# Designing a minibinder for a CsgD family regulator

The surface this binder covers combines a helix rich in small, nonpolar side chains, a neighbouring strand bearing charged ones, and several loops. It belongs to a DNA-binding CsgD family transcriptional regulator from Cellulomonas.

Target sequence: MGADQRRTTVVALPGSIVAAAVSAGLGTGGWDVLDVRAERVGPDALHGPCVVVVEDDDGAARLRLPPGVPLHGTVALGTVRSADVLRHLQERGAAVLNQGAPLVPLLRLVDRRLHSPAGPPAGTELGRRHQEVLDLDRLTPAEHAVLRAMVAGIPAARIAERRHLSLHTVRSHIKSVLAKLQVTSQLEAVAVAHRSLPAAWLALAAVTFTSSGEDAPARTGEQ

Starting binder, with three helices: MSKKMLKLFKAIRELQELIQGDVTPEEREYFKKQRQFYAMQLIPKLDKNGMSLNSFERFARKKLK

Predicted complex (target, then binder):
């Protein structure tokens, strides 16, 4: 590979399917990928652009990183099953992305975040982010769906149409979301989502309401 | 999900384990080039179908055991 290629590290448990796809995708996007097994990762790997895959292939959040190292250049991938681990990594500066997003939008978000890492968190900002994550965890699945639609910029009447709910019901969900997030406007709720949810979750919101135009799989999906 | 997609992914997964393991720098670069070749074929298929990694992971795990 050429010497001027940007390098990123991908850290994962052995045999990770997600890591294989992420490393391969970043490689096609021009990254020089350094693939590292989680048990071999040292603090030096975390100083530059880094992706960490939190779960093994069975969905267990088994990843362990060196303690005390800031993760401002790191993107952490996982699912809701890893929420506690992802929250701890986010508190250390990592951007957190839901690996359940469609692959190409997910890779685009990873690439963008690796090119523009966040600065170190302020103490007050860290406390605010933690509280916002806790508030978001209290949302019901219906309230999460409504928040996703708000992030995508979908008006309440359109949300009601697509979810086959009355406008009154959608407005009730919106009110509940605002109350749980301790904000007073939809714009503030969207800001909370942008600060405290991973970019992949936000990309999933966009994909759900823009790419298909059809009903969400709720009508045809399993439990 | 096609038989070809599963074969491409199996190749990528096997290459990933080699790349992460104890190989020479020359071997690692060779395996990374092969991974990229297969990824350029697989990723557009996943994108065209709108598939998430979780959906493909669960299907692949059942079929590749």
């Amino acid at each position: 590979m050429g010497a001027d290629q940007r390098r990123t590290t991908v850290v994962a448990l052995p045999g990770s399917i997600v890591a294989a796809a992420v490393s391969a995708g970043l490689g096609t996007g021009g990254w020089d990928v350094l693939d590292v097994r989680a048990e071999r990762v040292g603090p030096d790997a975390l100083h530059g652009p880094c992706v960490v895959v939190v779960e093994d292939d069975d969905g267990a959040a088994r990843l362990r990183l060196p303690p005390g190292v800031p993760l401002h250049g790191t993107v952490a991938l996982g699912t809701v099953r890893s929420a506690d681990v992802l929250r701890h990594l986010q508190e250390r500066g990592a951007a957190v992305l839901n690996q359940g997003a469609p692959l190409v939008p997910l890779l685009r978000l990873v690439d963008r975040r690796l090119h523009s890492p966040a600065g170190p968190p302020a103490g007050t900002e860290l406390g605010r982010r933690h509280q916002e994550v806790l508030d978001l965890d209290r949302l019901t699945p219906a309230e999460h769906a409504v928040l996703r639609a708000m992030v995508a910029g979908i008006p309440a009447a359109r949300i009601a149409e697509r979810r086959h709910l009355s406008l009154h019901t959608v407005r009730s969900h919106i009110k509940s979301v605002l109350a749980k997030l301790q904000v007073t406007s939809q714009l503030e709720a969207v800001a909370v989502a942008h600060r405290s949810l991973p970019a992949a979750w936000l990309a999933l919101a966009a994909v759900t309401f823009t790419s298909s135009g059809e009903d969400a799989p709720a009508r045809t999906g399993e439990q | 999900m096609s038989k070809k997609m599963l074969k491409l992914f199996k190749a990528i997964r096997e290459l990933q384990e080699l790349i992460q393991g104890d190989v020479t720098p020359e071997e690692r670069e060779y395996f990374k080039k092969q991974r990229q070749f297969y990824a350029m074929q697989l990723i557009p298929k996943l994108d065209k179908n709108g598939m998430s990694l979780n959906s493909f992971e669960r299907f692949a795990r059942k079929k590749l055991k």

All structures and binding effects here are computed, not measured, and may be mistaken. Each variant is built from and compared with the reference, the best design so far. Mutations always name binder residues.

## Q16A/Q20H/R35Y/I43W

Problem: Q16, Q20 and R35 all meet target D35, through a hydrogen bond, packing and a salt bridge respectively. I43 grazes target L103. What do alanine and three aromatic rings do here?

Solution: Predicted binding is greatly reduced, and the starting design remains the reference. The complex cannot be modelled reliably. Losing polar partners for target D35 may contribute.

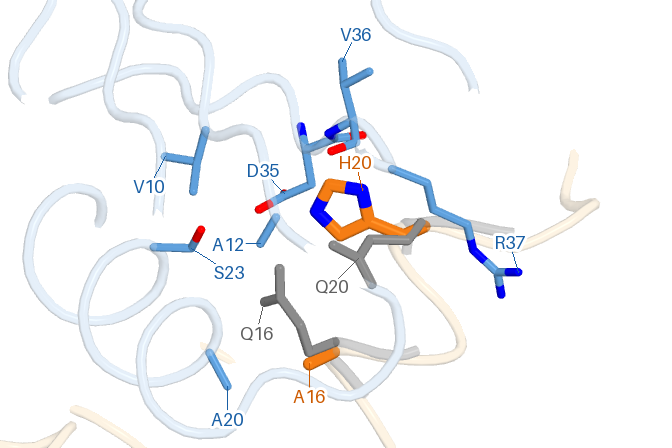
Q20H and Q16A near target A20, D35 and R37, with old side chains gray, new ones orange and target residues blue. Here and below, any dashes link polar atoms that lie close in one sampled model; the text follows the consensus of the predictions, so the two can differ.

## D47P/S52P/R58E

Problem: D47 rests against target V104, S52 brushes the loop around target G100, and R58 lies near the like-charged target R81. How do two prolines and a charge reversal fare?

Solution: The predicted effect is strongly negative, so the mutations are dropped. Placement becomes uncertain. Proline at 47 could distort the second helix, outweighing any relief of repulsion.

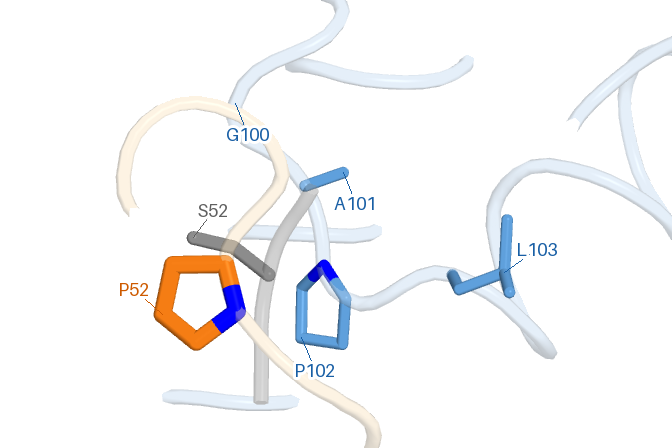
S52P beside target G100, A101, P102 and L103.

## Q20S/I43K

Problem: Q20 lies against target D35 and R37, while I43 skims target L103, V104 and L107. What follows from shortening one and charging the other?

Solution: Predicted affinity decreases sharply, and the reference stands. No dependable binding mode emerges. Serine may lack reach, and lysine may suit its nonpolar surroundings poorly.

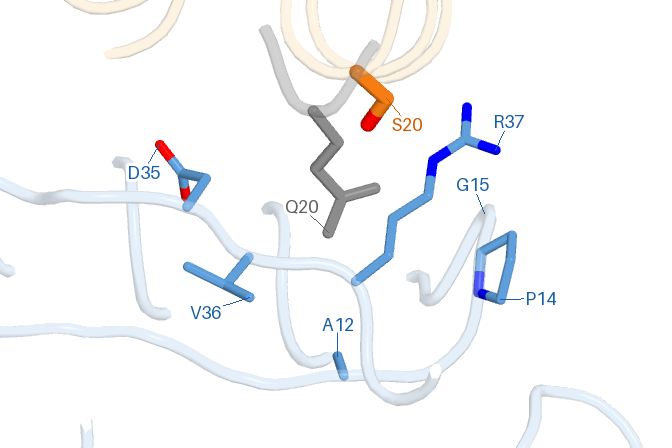
Q20S near target G15, D35 and R37.

## E17D/G21W

Problem: E17 only just reaches target G15, and loop residue G21 just reaches target R37. Do these marginal positions matter?

Solution: The pair is predicted to weaken binding and is discarded. The modelled position is unreliable, and the slight original contacts do not explain the loss.

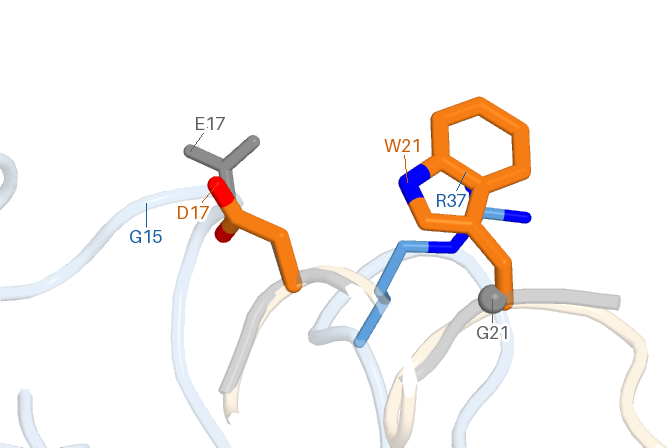
G21W and E17D with target R37 and G15.

## Q16K/R35E/D47S

Problem: Q16 and R35 both bond to target D35, and D47 touches target V104. What happens when the charges are redistributed?

Solution: The modelled interface deteriorates badly, leaving the reference in place and the variant's position unresolved. Glutamate at 35 would face an acid, which lysine at 16 may not offset.

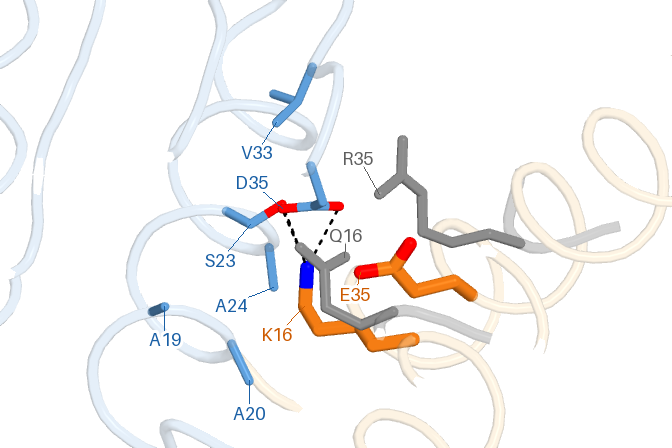
Q16K and R35E near target A20, S23 and D35.

## Q16N/E17R/L53F/R61M

Problem: Q16 hydrogen-bonds to target D35, E17 grazes target G15, L53 leans on target L103, and R61 bonds to the backbone of target D57. How does this scattered set perform?

Solution: Predicted binding is much reduced, and nothing is kept. Without a trustworthy complex, a too-short asparagine and a crowded phenylalanine are only possibilities.

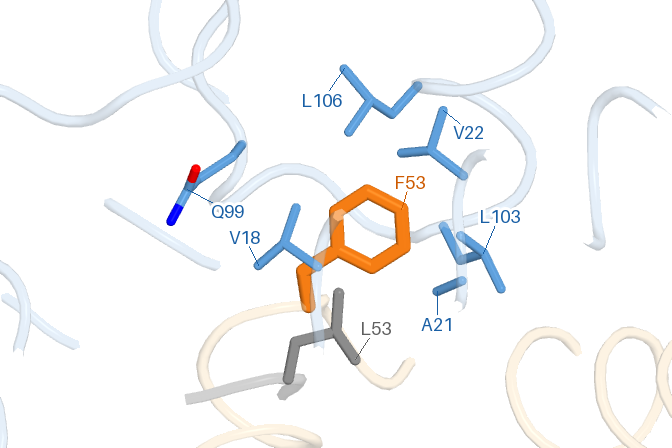
L53F among target V18, A21 and L103.

## R35V/E57P

Problem: R35 lies along target S23 and A24 and pairs with target D35. E57 touches target I17, near the acidic target D57. What does removing both charges do?

Solution: Predicted affinity decreases, so the reference holds. The arrangement is uncertain, but valine cannot form the salt bridge, and proline may kink the third helix.

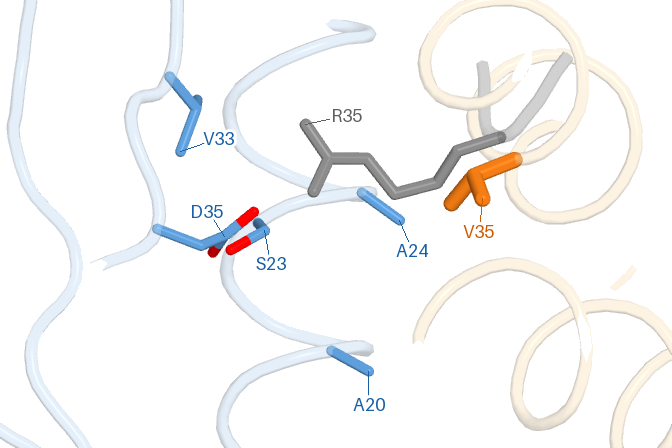
R35V near target S23, A24 and D35.

## Q16S/R35G/A39L

Problem: Q16 and R35 engage target D35, and A39 sits against target A24. What comes of shrinking the first two and enlarging the third?

Solution: The predicted effect is heavily negative, and the set is abandoned. No convincing complex forms in the model. Serine and glycine probably leave target D35 short of partners.

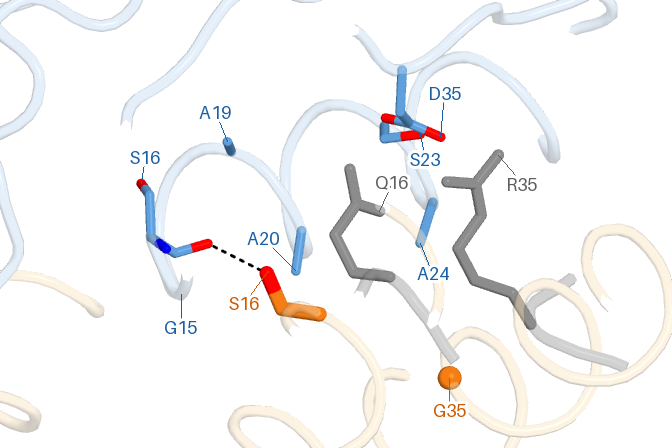
Q16S and R35G near target A20, S23 and D35.

## L46M/M51Q/R61F

Problem: L46 and M51 make glancing contact with target L103, and R61 bonds to the backbone of target D57. What changes with methionine, glutamine and phenylalanine?

Solution: The modelled interface improves, and this variant becomes the reference. M46 settles against target L103, and Q51 forms a backbone-to-backbone hydrogen bond with it. F61 loses the arginine's bond and only grazes target I17. A closer fit around target L103 is the likely benefit, though no mutation is tested alone.

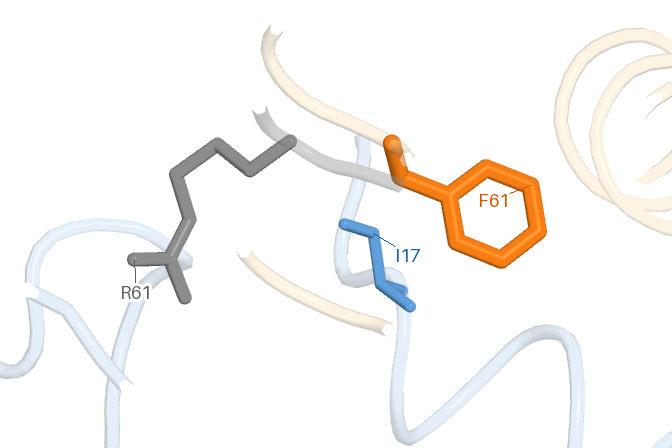
R61F beside target I17.

## Q20Y/M40H/I43N/L53F

Problem: Q20 now meets target R37 through a backbone hydrogen bond. M40 brushes target T28, I43 brushes target L103, and L53 nestles among target V18, A21 and L103. How are three rings and an amide received?

Solution: They are predicted to weaken binding greatly and are rejected. The binder's placement is doubtful. L53F again accompanies a large loss, suggesting limited room, but the cause could lie elsewhere.

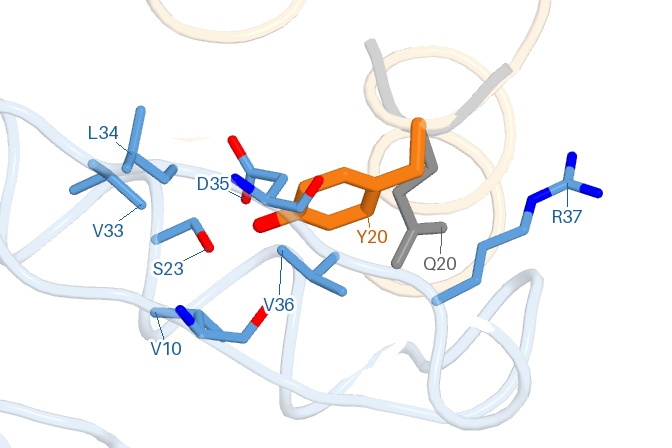
Q20Y near target V33, D35 and R37.

## G21S/D47E

Problem: G21 lightly touches target R37, and D47 rests on target V104. What does slightly lengthening each do?

Solution: Predicted binding is essentially unchanged, so the reference stays. S21 has no lasting contact, while E47 keeps target V104 and adds a salt bridge to target R108. An exposed ion pair may gain little over interactions with water.

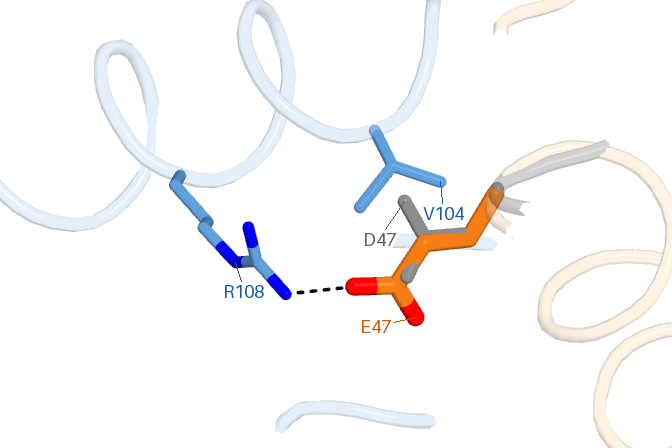
D47E with target V104 and R108.

## D22A/R35Q

Problem: D22 forms a salt bridge with target R40, and R35 forms one with target D35. What if both become neutral?

Solution: Predicted affinity decreases steeply, and neither mutation survives. A22 loses contact, and Q35 retains only target A24. Binder Q36 newly touches target G27, apparently too little to replace the bridges, whose separate contributions are unknown.

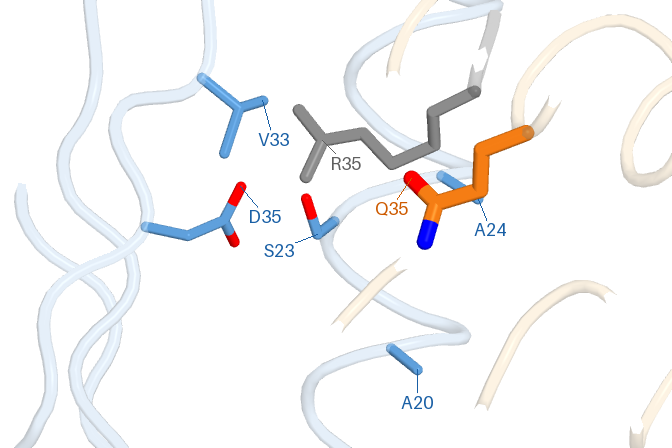
R35Q near target S23, A24 and D35.

## Q20D/F59Y

Problem: Q20 has its backbone hydrogen bond with target R37, while F59 makes no consistent target contact. How do an acid and an added hydroxyl fare?

Solution: The predicted effect is negative, and the reference is retained. The binder shifts, and Y59 stays off the interface. D20 touches target R37 but approaches target D35, so repulsion is a plausible cause.

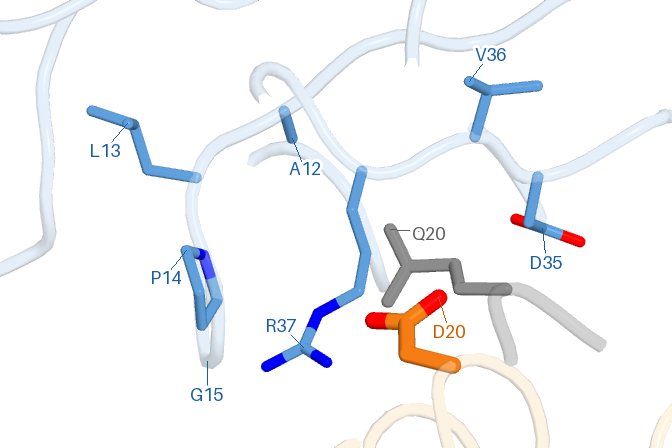
Q20D near target D35 and R37.

## Q36R/A39V

Problem: Q36 lies against target T28, and A39 against target A24. What does extra bulk in the second helix do?

Solution: Predicted binding is improved, making this the new reference. V39 touches target A21 as well as A24, while R36 only skims the target helix. The binder shifts: its I12 trades target A20 for I17, and its R13 and Q16 reach target G15. Binder K32 loses its bridge to target D32, and binder R35 leaves target S23. Valine may fill space above the alanines, though the two mutations are not separated.

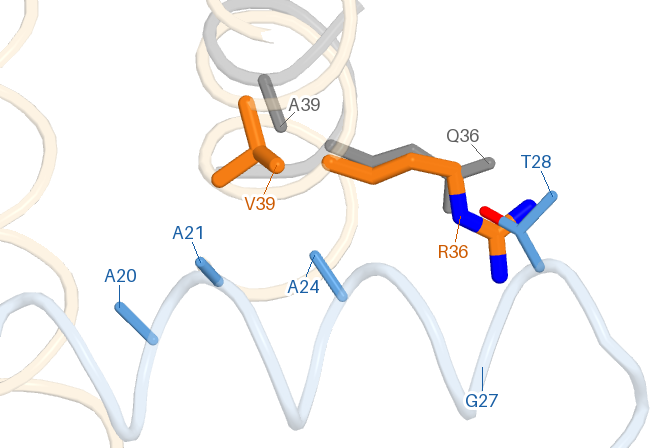
A39V and Q36R along target A21, A24, G27 and T28.

## I19V/S52T/E57I/F61R

Problem: I19 touches target D35, and S52 touches target G100 and bonds to its backbone. E57 now has no persistent contact, while F61 lies on target D57 and D58. What do three branched side chains and a restored arginine bring?

Solution: Predicted affinity increases greatly, and all four are kept. V19 and T52 preserve their packing, though the hydrogen bond disappears. I57 covers target I17 and D57, and R61 forms a salt bridge with target D58. As the binder shifts, its Q16 reaches target A19 and its Q20 target D35, although its E29 nears the like-charged target D32. Replacing an acid and adding a base beside two target aspartates probably helps, but the credit cannot be divided.

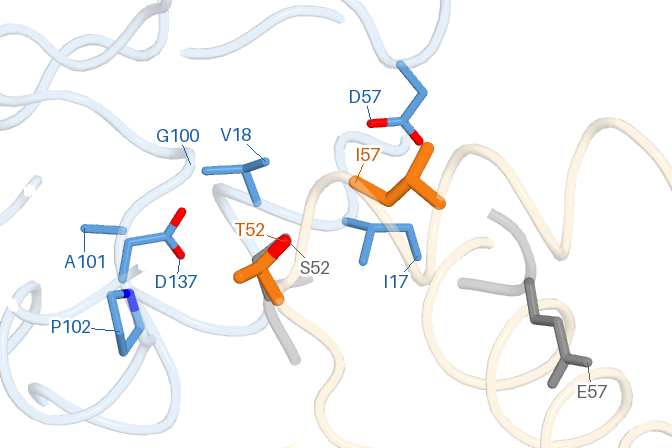
S52T and E57I near target G100, I17 and D57.

## What this target wants

The best design overall carries I19V/Q36R/A39V/L46M/M51Q/S52T/E57I. Its predicted binding is greatly improved over the start, and its interface is modelled with confidence.

Final binder: MSKKMLKLFKAIRELQELVQGDVTPEEREYFKKQRRFYVMQLIPKMDKNGQTLNSFIRFARKKLK

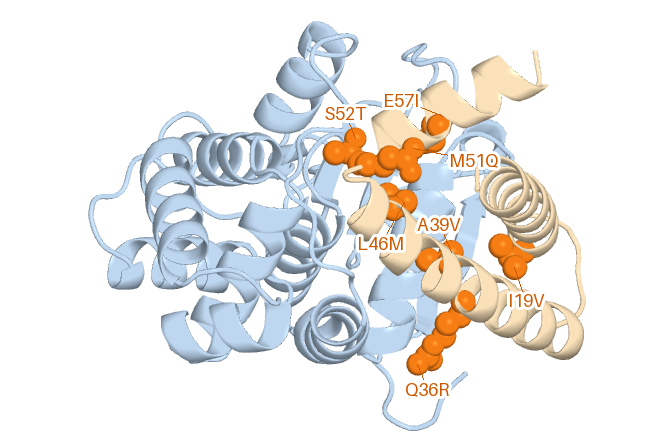
The final complex, with the target pale blue, the binder pale orange and side chains that differ from the start as orange spheres.

The predictions favor a nonpolar centre. Binder F9, I12, F56 and I57 surround target I17, binder V39 covers target A21 and A24, and binder I43 and L53 meet target L103.

Around it, they favor long polar side chains and complementary charges. Binder Q16 and R35 bond to target D35, and binder Q20 to the backbone of target A12, L13 and G15. Every variant altering one of these three lowers predicted affinity, although always alongside other mutations. Binder D22, K32, D47 and R61 pair with target R40, D32, R148 and D58 respectively.

With the same caution about combined mutations, the predictions argue against acids facing target D35, prolines in the binder's helices, polar or very bulky residues at binder position 43, and phenylalanine at binder position 53.